Fitting a Nanobody to a Surface of Helix and Strand

How can one binder satisfy a surface that mixes aromatic rings, charged side chains and the backbone groups of a strand? That is the problem posed by this site on a putative CopG/Arc/MetJ-type transcriptional regulator from Methanoregula formicica. Structures and binding outcomes here are all computed from modelled interfaces, and none is measured.

The target sequence is MGNRLNQWKDGGCNAMKVQQEQRGAMTVIYDYSQKSVWLTLEHVQHRYSGIIRASVRSQMTENLGMVVMLLKGQDDQCASLLEQLKAKKGVRSVNLTVIPPEQ

The starting nanobody is EVQLAESGGGLVEPGGSLRLSCAASGRISSIYSVGWGRQAPGKQRELVATIYDDGSIYYVDSVKGRFTISRDNAKNTVYLQMNSLKPEDTAVYYCNAVRSLGRSLRLLSWGQGTQVTVSS

Backbone model:
Amino acid sequence: MGNRLNQWKDGGCNAMKVQQEQRGAMTVIYDYSQKSVWLTLEHVQHRYSGIIRASVRSQMTENLGMVVMLLKGQDDQCASLLEQLKAKKGVRSVNLTVIPPEQ
Amino acid sequence: EVQLAESGGGLVEPGGSLRLSCAASGRISSIYSVGWGRQAPGKQRELVATIYDDGSIYYVDSVKGRFTISRDNAKNTVYLQMNSLKPEDTAVYYCNAVRSLGRSLRLLSWGQGTQVTVSS
Repeated sequence: MGNRLNQWKDGGCNAMKVQQEQRGAMTVIYDYSQKSVWLTLEHVQHRYSGIIRASVRSQMTENLGMVVMLLKGQDDQCASLLEQLKAKKGVRSVNLTVIPPEQ
Repeated sequence: EVQLAESGGGLVEPGGSLRLSCAASGRISSIYSVGWGRQAPGKQRELVATIYDDGSIYYVDSVKGRFTISRDNAKNTVYLQMNSLKPEDTAVYYCNAVRSLGRSLRLLSWGQGTQVTVSS
């Protein structure tokens, strides 16, 4: 059982090719006056278009903007997007709400 | 609710030119920006150019001086004139639109893409 969780490293099993798919929503709160954040969001929405199913941006207060992105895609792509946005100066928070797999 | 249709892609030799069109229909009032992105095989989609409602324009460095974005408001169409094409410009080109609802809400829509192939 434990080693089956490590099967990702074993090339002899087709189950090792199954990639985890994340479904959820990512909420980004950012300094609205930071022009560099706006441009980064444009780049990111192109770069990660394969996992972004919908995106809405809004100015929420005089100083804060919000982006909500509906995501469906590979775990590593979702994690990469999260890390890139968290690292951007002017981004106040990034949260991911995950829809759990069906049972 | 905005529908976008890209056209103008094709096969062209290095040094050649193509003009892409992004025609918008549906709920096109209050379009805030129209942009172009591209995706080469095996690569992530990247931003290429954006034109905003105030007329300001952004280009990524790799296309500056070769590509020109423009719009025709009467036709609700944005053009990407691509000159001096190189093999590395080979990609599916997508347009996107950002539309304002009210004063603060902006919605992103994508087109379906048009293939550009630059090869000798």

Numbering runs sequentially along each chain, with no antibody scheme. Mutations are always in the binder, and each candidate is compared with the parent, the best design so far. At the start, binder framework residues Q44, R45, L47 and W110 lie against the target between E42 and S49, while loop residues Y32, Y58 and S104 reach target W38, L39, H43 and S58.

Problem. In CDR1, S33 has no steady contact; in CDR3, L105 grazes target V56 and R57. Does S33Q with L105Y outperform the parent in predicted binding?

Solution. No, it falls far short. No reliable bound arrangement emerges, so contacts cannot tell us why.

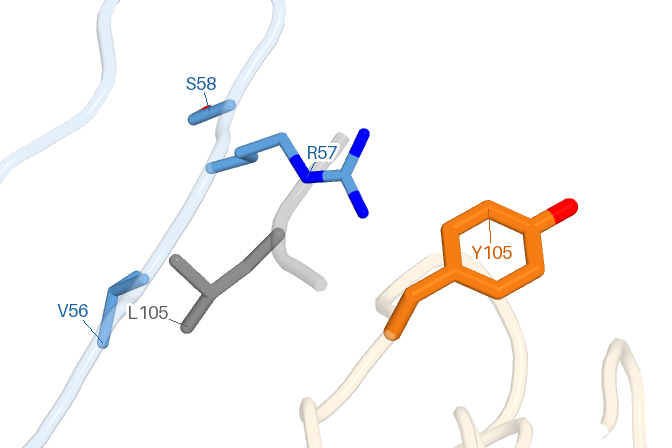
L105Y overlaid on the parent's pose near V56, R57 and S58, with the old side chain gray, the new one orange and target residues blue. These views use one predicted model apiece and draw its polar contacts as dashes; the discussion ignores those that don't recur across predictions.

Problem. Now S33Q is paired with V98W, at a CDR3 valine that only brushes target R57. Is the binder predicted to be less effective?

Solution. No, far more effective, and this becomes the parent. Q33 hydrogen-bonds to target W38 and E42, and W98 packs against target W38, Q45, S55 and V56. Both longer side chains plausibly span gaps, the indole bridging helix and strand, though their shares cannot be separated.

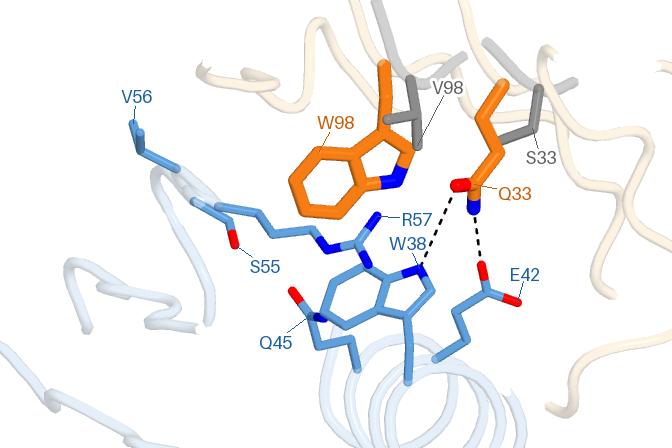
V98W and S33Q with target W38, E42, Q45 and S55 to R57.

Problem. Y58 in CDR2 rests on target L39 and H43 and hydrogen-bonds to H43; R103 in CDR3 skims target S58 and Q59. Assume Y58I and R103K are introduced. Is binding predicted to drop?

Solution. Yes, steeply. K103 gains a backbone hydrogen bond to S58, but I58 retains only L39, and binder Y52 loses target E42. Removing the ring and hydroxyl that engaged H43 is a likely cost.

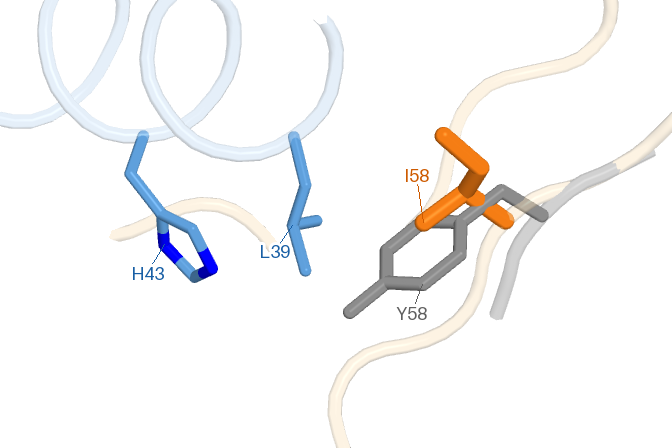
Y58I beside target L39 and H43.

Problem. W98 bridges helix and strand, and S104 hydrogen-bonds to target S58. What do W98T and S104L do to predicted affinity?

Solution. They lower it greatly, and the complex cannot be placed with confidence. Threonine may be too small to replace the indole, but that is conjecture.

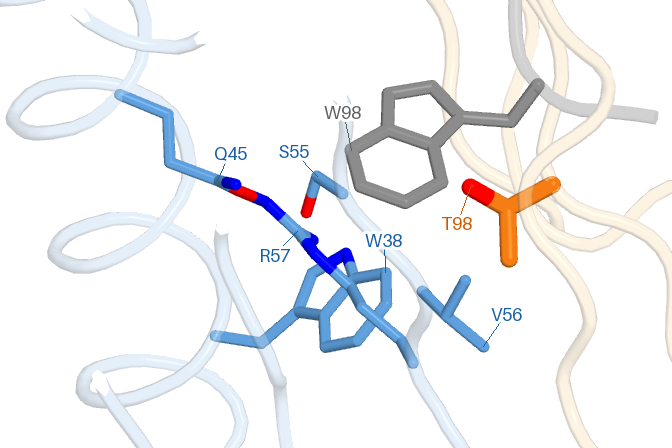
W98T with target W38, Q45 and S55 to R57.

Problem. L105 now packs on target R57 and pairs with it backbone to backbone. What is expected of L105Q together with W98Y at the bridging tryptophan?

Solution. Binding is likely impaired. Q105 keeps its contacts and adds a hydrogen bond to R57. Y98 bonds to target Q45 and leans on R57 but gives up W38, S55 and V56, suggesting that new polar contacts do not repay the lost packing.

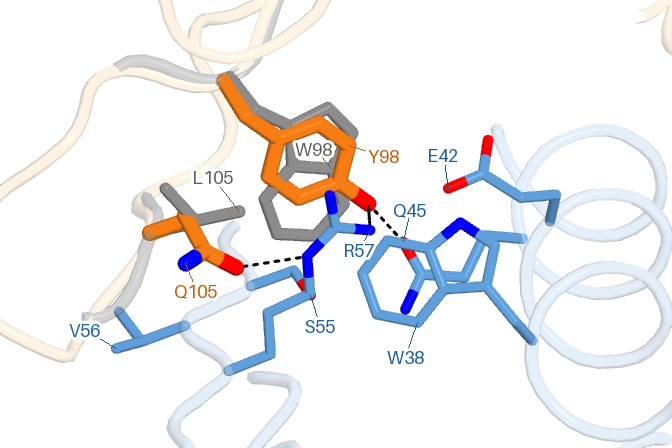
W98Y and L105Q among target W38, E42, Q45 and S55 to R57.

Problem. Y58 holds target L39 and H43, and L105 holds target R57. Does Y58N with L105F beat the parent in predicted binding?

Solution. No, it underperforms. F105 preserves the R57 contacts, whereas N58 reaches only L39. Losing H43 again seems the likelier cause.

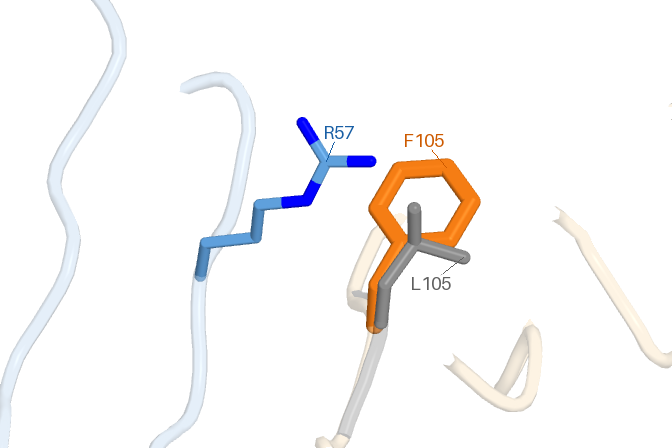
L105F against target R57.

Problem. Q33 hydrogen-bonds to target W38 and E42, while Y58 engages target L39 and H43. Do Q33H and Y58R weaken modelled binding?

Solution. Yes, severely. The candidate has no dependable docked position. Two hydrogen-bonding residues change at once, and neither can be singled out.

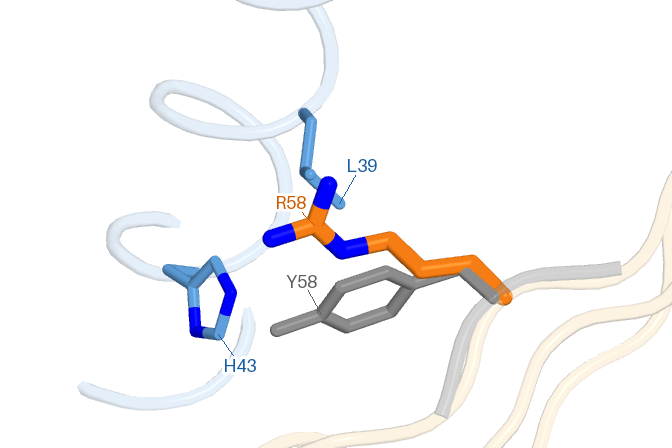
Y58R overlaid on the parent's pose near target L39 and H43.

Problem. In CDR3, R106 hardly reaches target S55 and V56, and L108 has no stable contact. With R106L and L108T, is binding predicted to fall?

Solution. No, it is predicted to rise, giving a new parent. Neither position gains a contact, although binder Y52 now packs on target K35. The contacts explain little; the loop's shape or charge may matter.

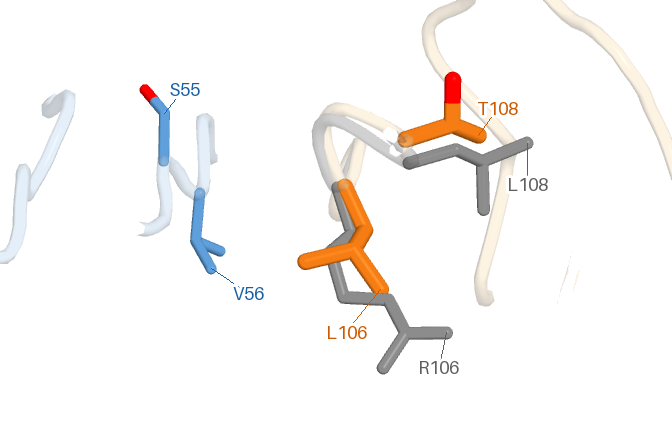
R106L and L108T near target S55 and V56.

Problem. S104 bonds to target S58, and L105 lies along target R57. What do S104N and L105Y do to computed affinity?

Solution. Nothing meaningful, and the parent stays. N104 keeps the S58 bond and adds packing on target V56, while Y105 preserves the R57 contacts. Tyrosine can apparently fit at 105 in this setting.

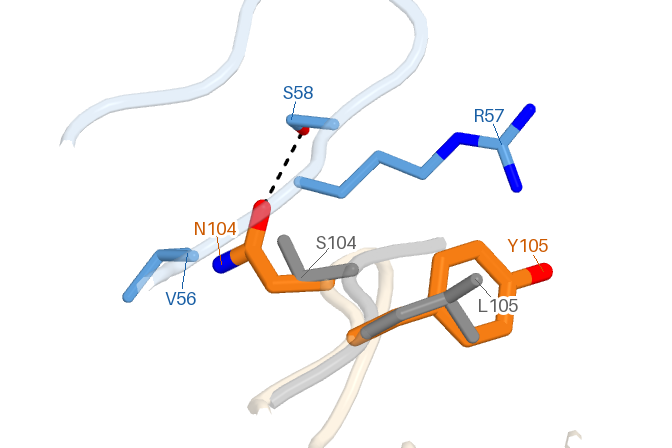
L105Y and S104N alongside target V56, R57 and S58.

Problem. L107 in CDR3 packs on target S55 and shares a backbone hydrogen bond with it. What is the expected outcome of L107H with S104N, again at the serine bonded to target S58?

Solution. Binding is likely improved, and both mutations carry forward. N104 again engages V56 and S58. H107 keeps only the backbone bond, and binder N96 gains a hydrogen bond to target H46 as binder Y52 leaves target K35. The benefit may be partly indirect, through how CDR3 sits.

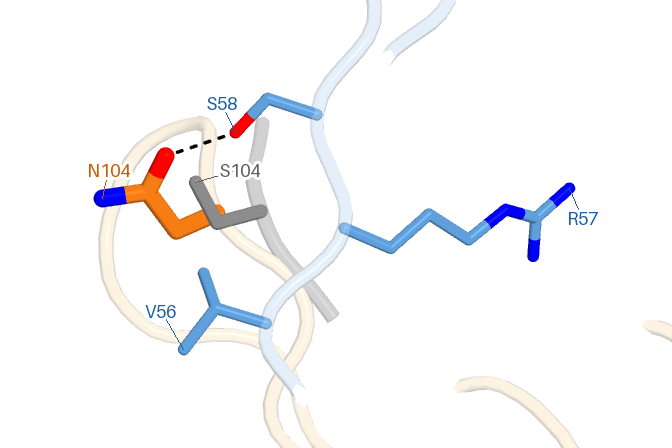
S104N alongside target V56, R57 and S58.

Problem. N96 in CDR3 hydrogen-bonds to target H46, and R103 grazes target S58. Does N96S with R103Y surpass the parent in predicted binding?

Solution. No, it does far worse. Y103 makes a backbone bond to S58, but S96 scarcely reaches H46, and binder Y58 stops packing on target H43. Serine is probably too short to stand in for the amide.

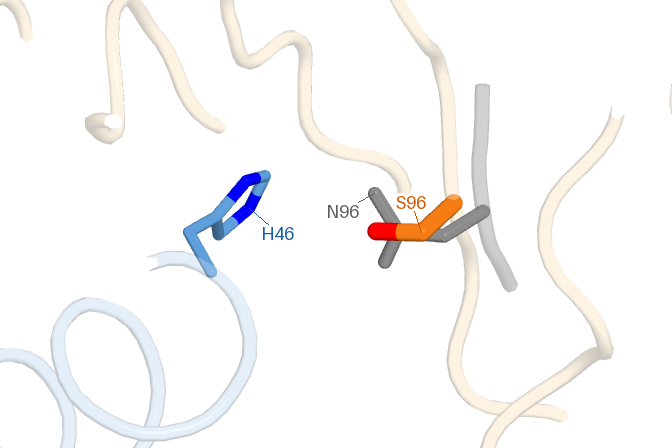
N96S near target H46.

Problem. T50 in CDR2 brushes target E42, and L105 packs and pairs with target R57. Do T50I and L105N make the modelled binder less effective?

Solution. Yes, much less. I50 packs on E42, N105 bonds to target S58, and binder L106 takes over R57. Binder D54 also loses a salt bridge to target K35. The strand pairing seems to slip by a residue, and a hydrophobic group beside a carboxylate may add to the cost.

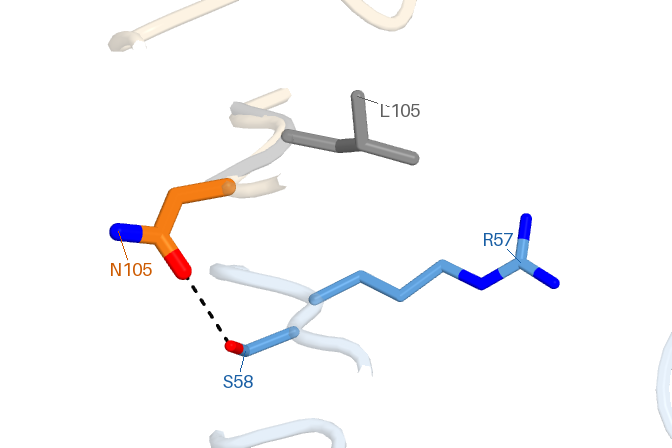
L105N with target R57 and S58.

Problem. I28 in CDR1 makes no lasting contact, and binder S56 in CDR2 just reaches target K35. Given I28T and S56N, is binding predicted to drop?

Solution. No, it is predicted to stay level, and the parent is retained. Both positions remain peripheral, which probably explains their tolerance.

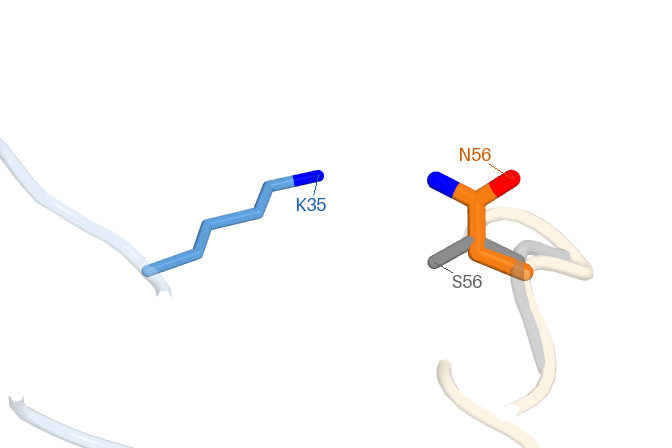
Binder S56N near target K35.

Problem. Q33 now hydrogen-bonds to target W38, E42 and R57, and H107 pairs with the backbone of target S55. What do the reversions Q33S and H107L do to predicted affinity?

Solution. They lower it. L107 regains packing on S55, but S33 loses its partners, and the links from binder D54 and N96 to target K35 and H46 vanish. Glutamine's reach probably matters, and histidine may support the H46 bond indirectly.

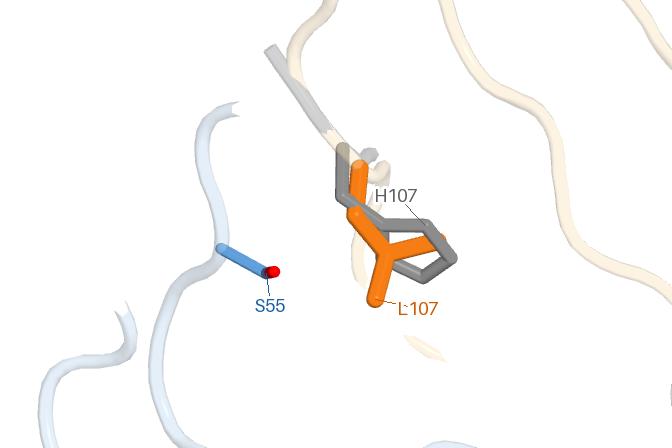
H107L beside target S55.

Problem. Q33 ties together target W38, E42 and R57, and L105 rests on R57. What should we expect from Q33N and L105M?

Solution. Binding is likely much impaired, with no trustworthy placement of the binder. The shorter amide might miss its partners, but we have no contacts to check.

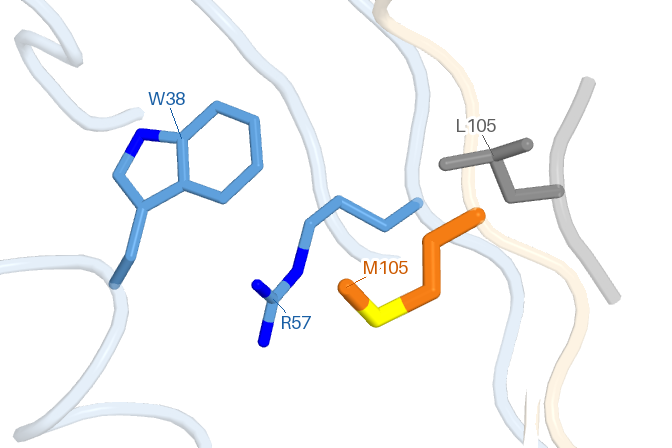
L105M with target W38 and R57.

Problem. N96 bonds to target H46, and L105 to the backbone of target R57. Is N96K with L105Y predicted to outperform the parent?

Solution. No, it trails badly and finds no settled binding mode. Since Y105 was accommodated once before, suspicion leans toward the long, charged lysine, without proof.

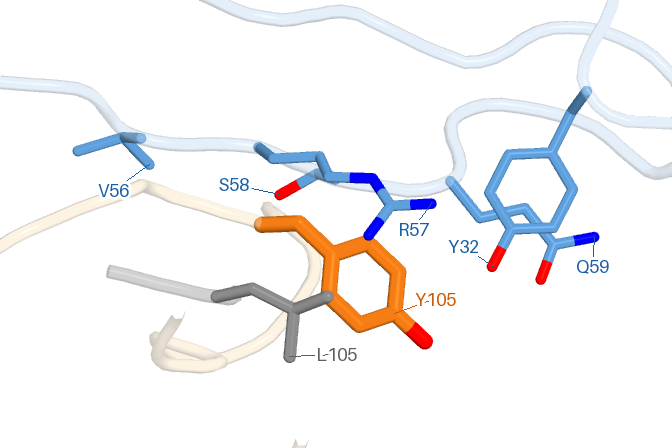
L105Y overlaid on the parent's pose near target Y32 and V56 to Q59.

Problem. W98 packs on target W38 and S55 through R57, while L106 skims S55 and V56. Do W98Y and L106Q reduce predicted binding?

Solution. Yes, they do. Q106 stays marginal. Y98 hydrogen-bonds to target E42 and Q45 but packs only on R57, and several contacts elsewhere disappear. Once more, the indole's breadth appears to be worth more than a hydroxyl.

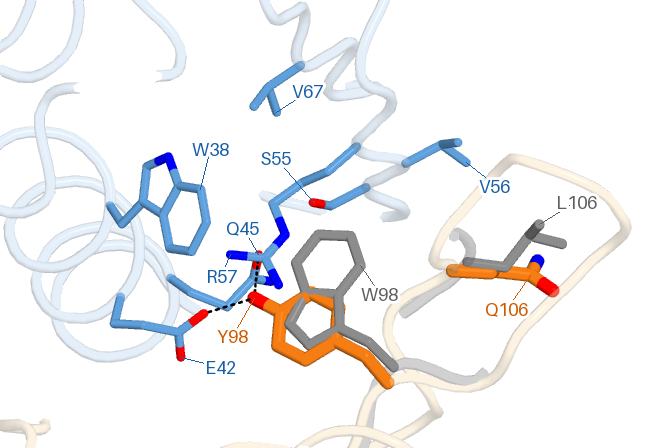
W98Y and L106Q with target W38, E42, Q45, S55 to R57 and V67.

Problem. Y58 packs on target L39 and H43 and bonds to H43, while H107 pairs with target S55. Suppose Y58W and H107Y are introduced. Is binding predicted to drop?

Solution. Yes, sharply. W58 keeps the packing without the hydrogen bond, and Y107 loses the backbone pairing. Either loss could be responsible; larger rings evidently guarantee nothing.

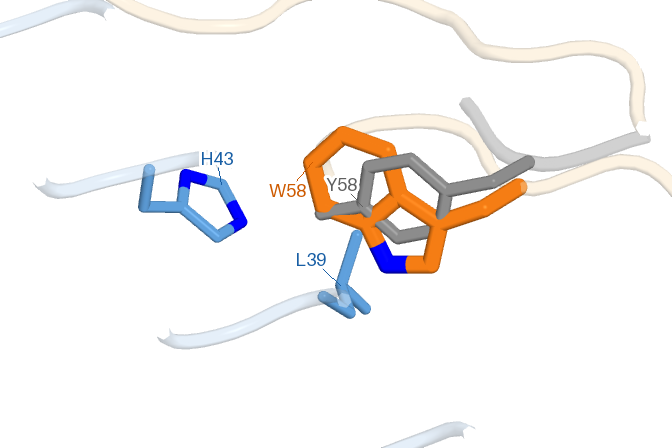
Y58W against target L39 and H43.

Problem. D54 in CDR2 forms a salt bridge with target K35, and N104 contacts target V56 and S58. What do D54S and N104L do to predicted affinity?

Solution. It holds steady, so the parent stands. The salt bridge and the S58 bond go, L104 still packs on V56, and binder R45 gains a backbone bond to target R47. The lost links may be minor, or offset by that gain.

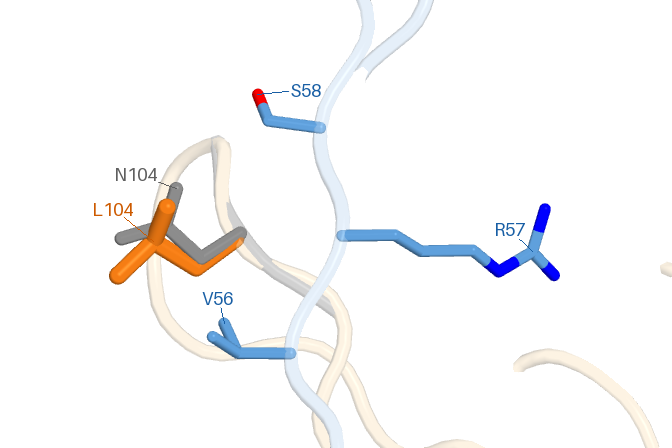
N104L alongside target V56, R57 and S58.

The best design overall carries S33Q, V98W, S104N, R106L, L107H and L108T. It is predicted to bind far better than the start, with a confidently modelled interface.

Its sequence is EVQLAESGGGLVEPGGSLRLSCAASGRISSIYQVGWGRQAPGKQRELVATIYDDGSIYYVDSVKGRFTISRDNAKNTVYLQMNSLKPEDTAVYYCNAWRSLGRNLLHTSWGQGTQVTVSS

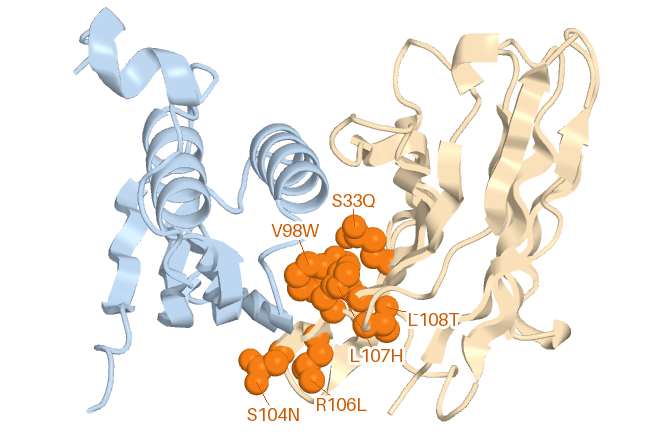
The final complex, with the target pale blue, the binder pale orange and side chains that differ from the start as orange spheres.

What, then, does this target want? Mutations came in pairs, so each preference is an inference. The predictions favor a broad tryptophan at binder position 98, joining target W38 to the strand, and a glutamine at 33, long enough to reach target W38, E42 and R57. They favor tyrosine at 58, offering both ring and hydroxyl to target H43, and asparagine at 96 for target H46.

Along the strand, they favor keeping the backbones of binder L105 and H107 paired with target R57 and S55, while position 104 can cover target V56 with asparagine or leucine. Binder framework residues Q44, R45, L47 and W110 hold the target from H43 to S49, though they are never varied. Binder positions 28, 54 and 56 appear more forgiving. The changes to avoid are those that shorten the reach of 33 or 96, trade the packing of 98 for polar contacts, remove the hydrogen bond from 58, or disturb the backbone pairing of CDR3.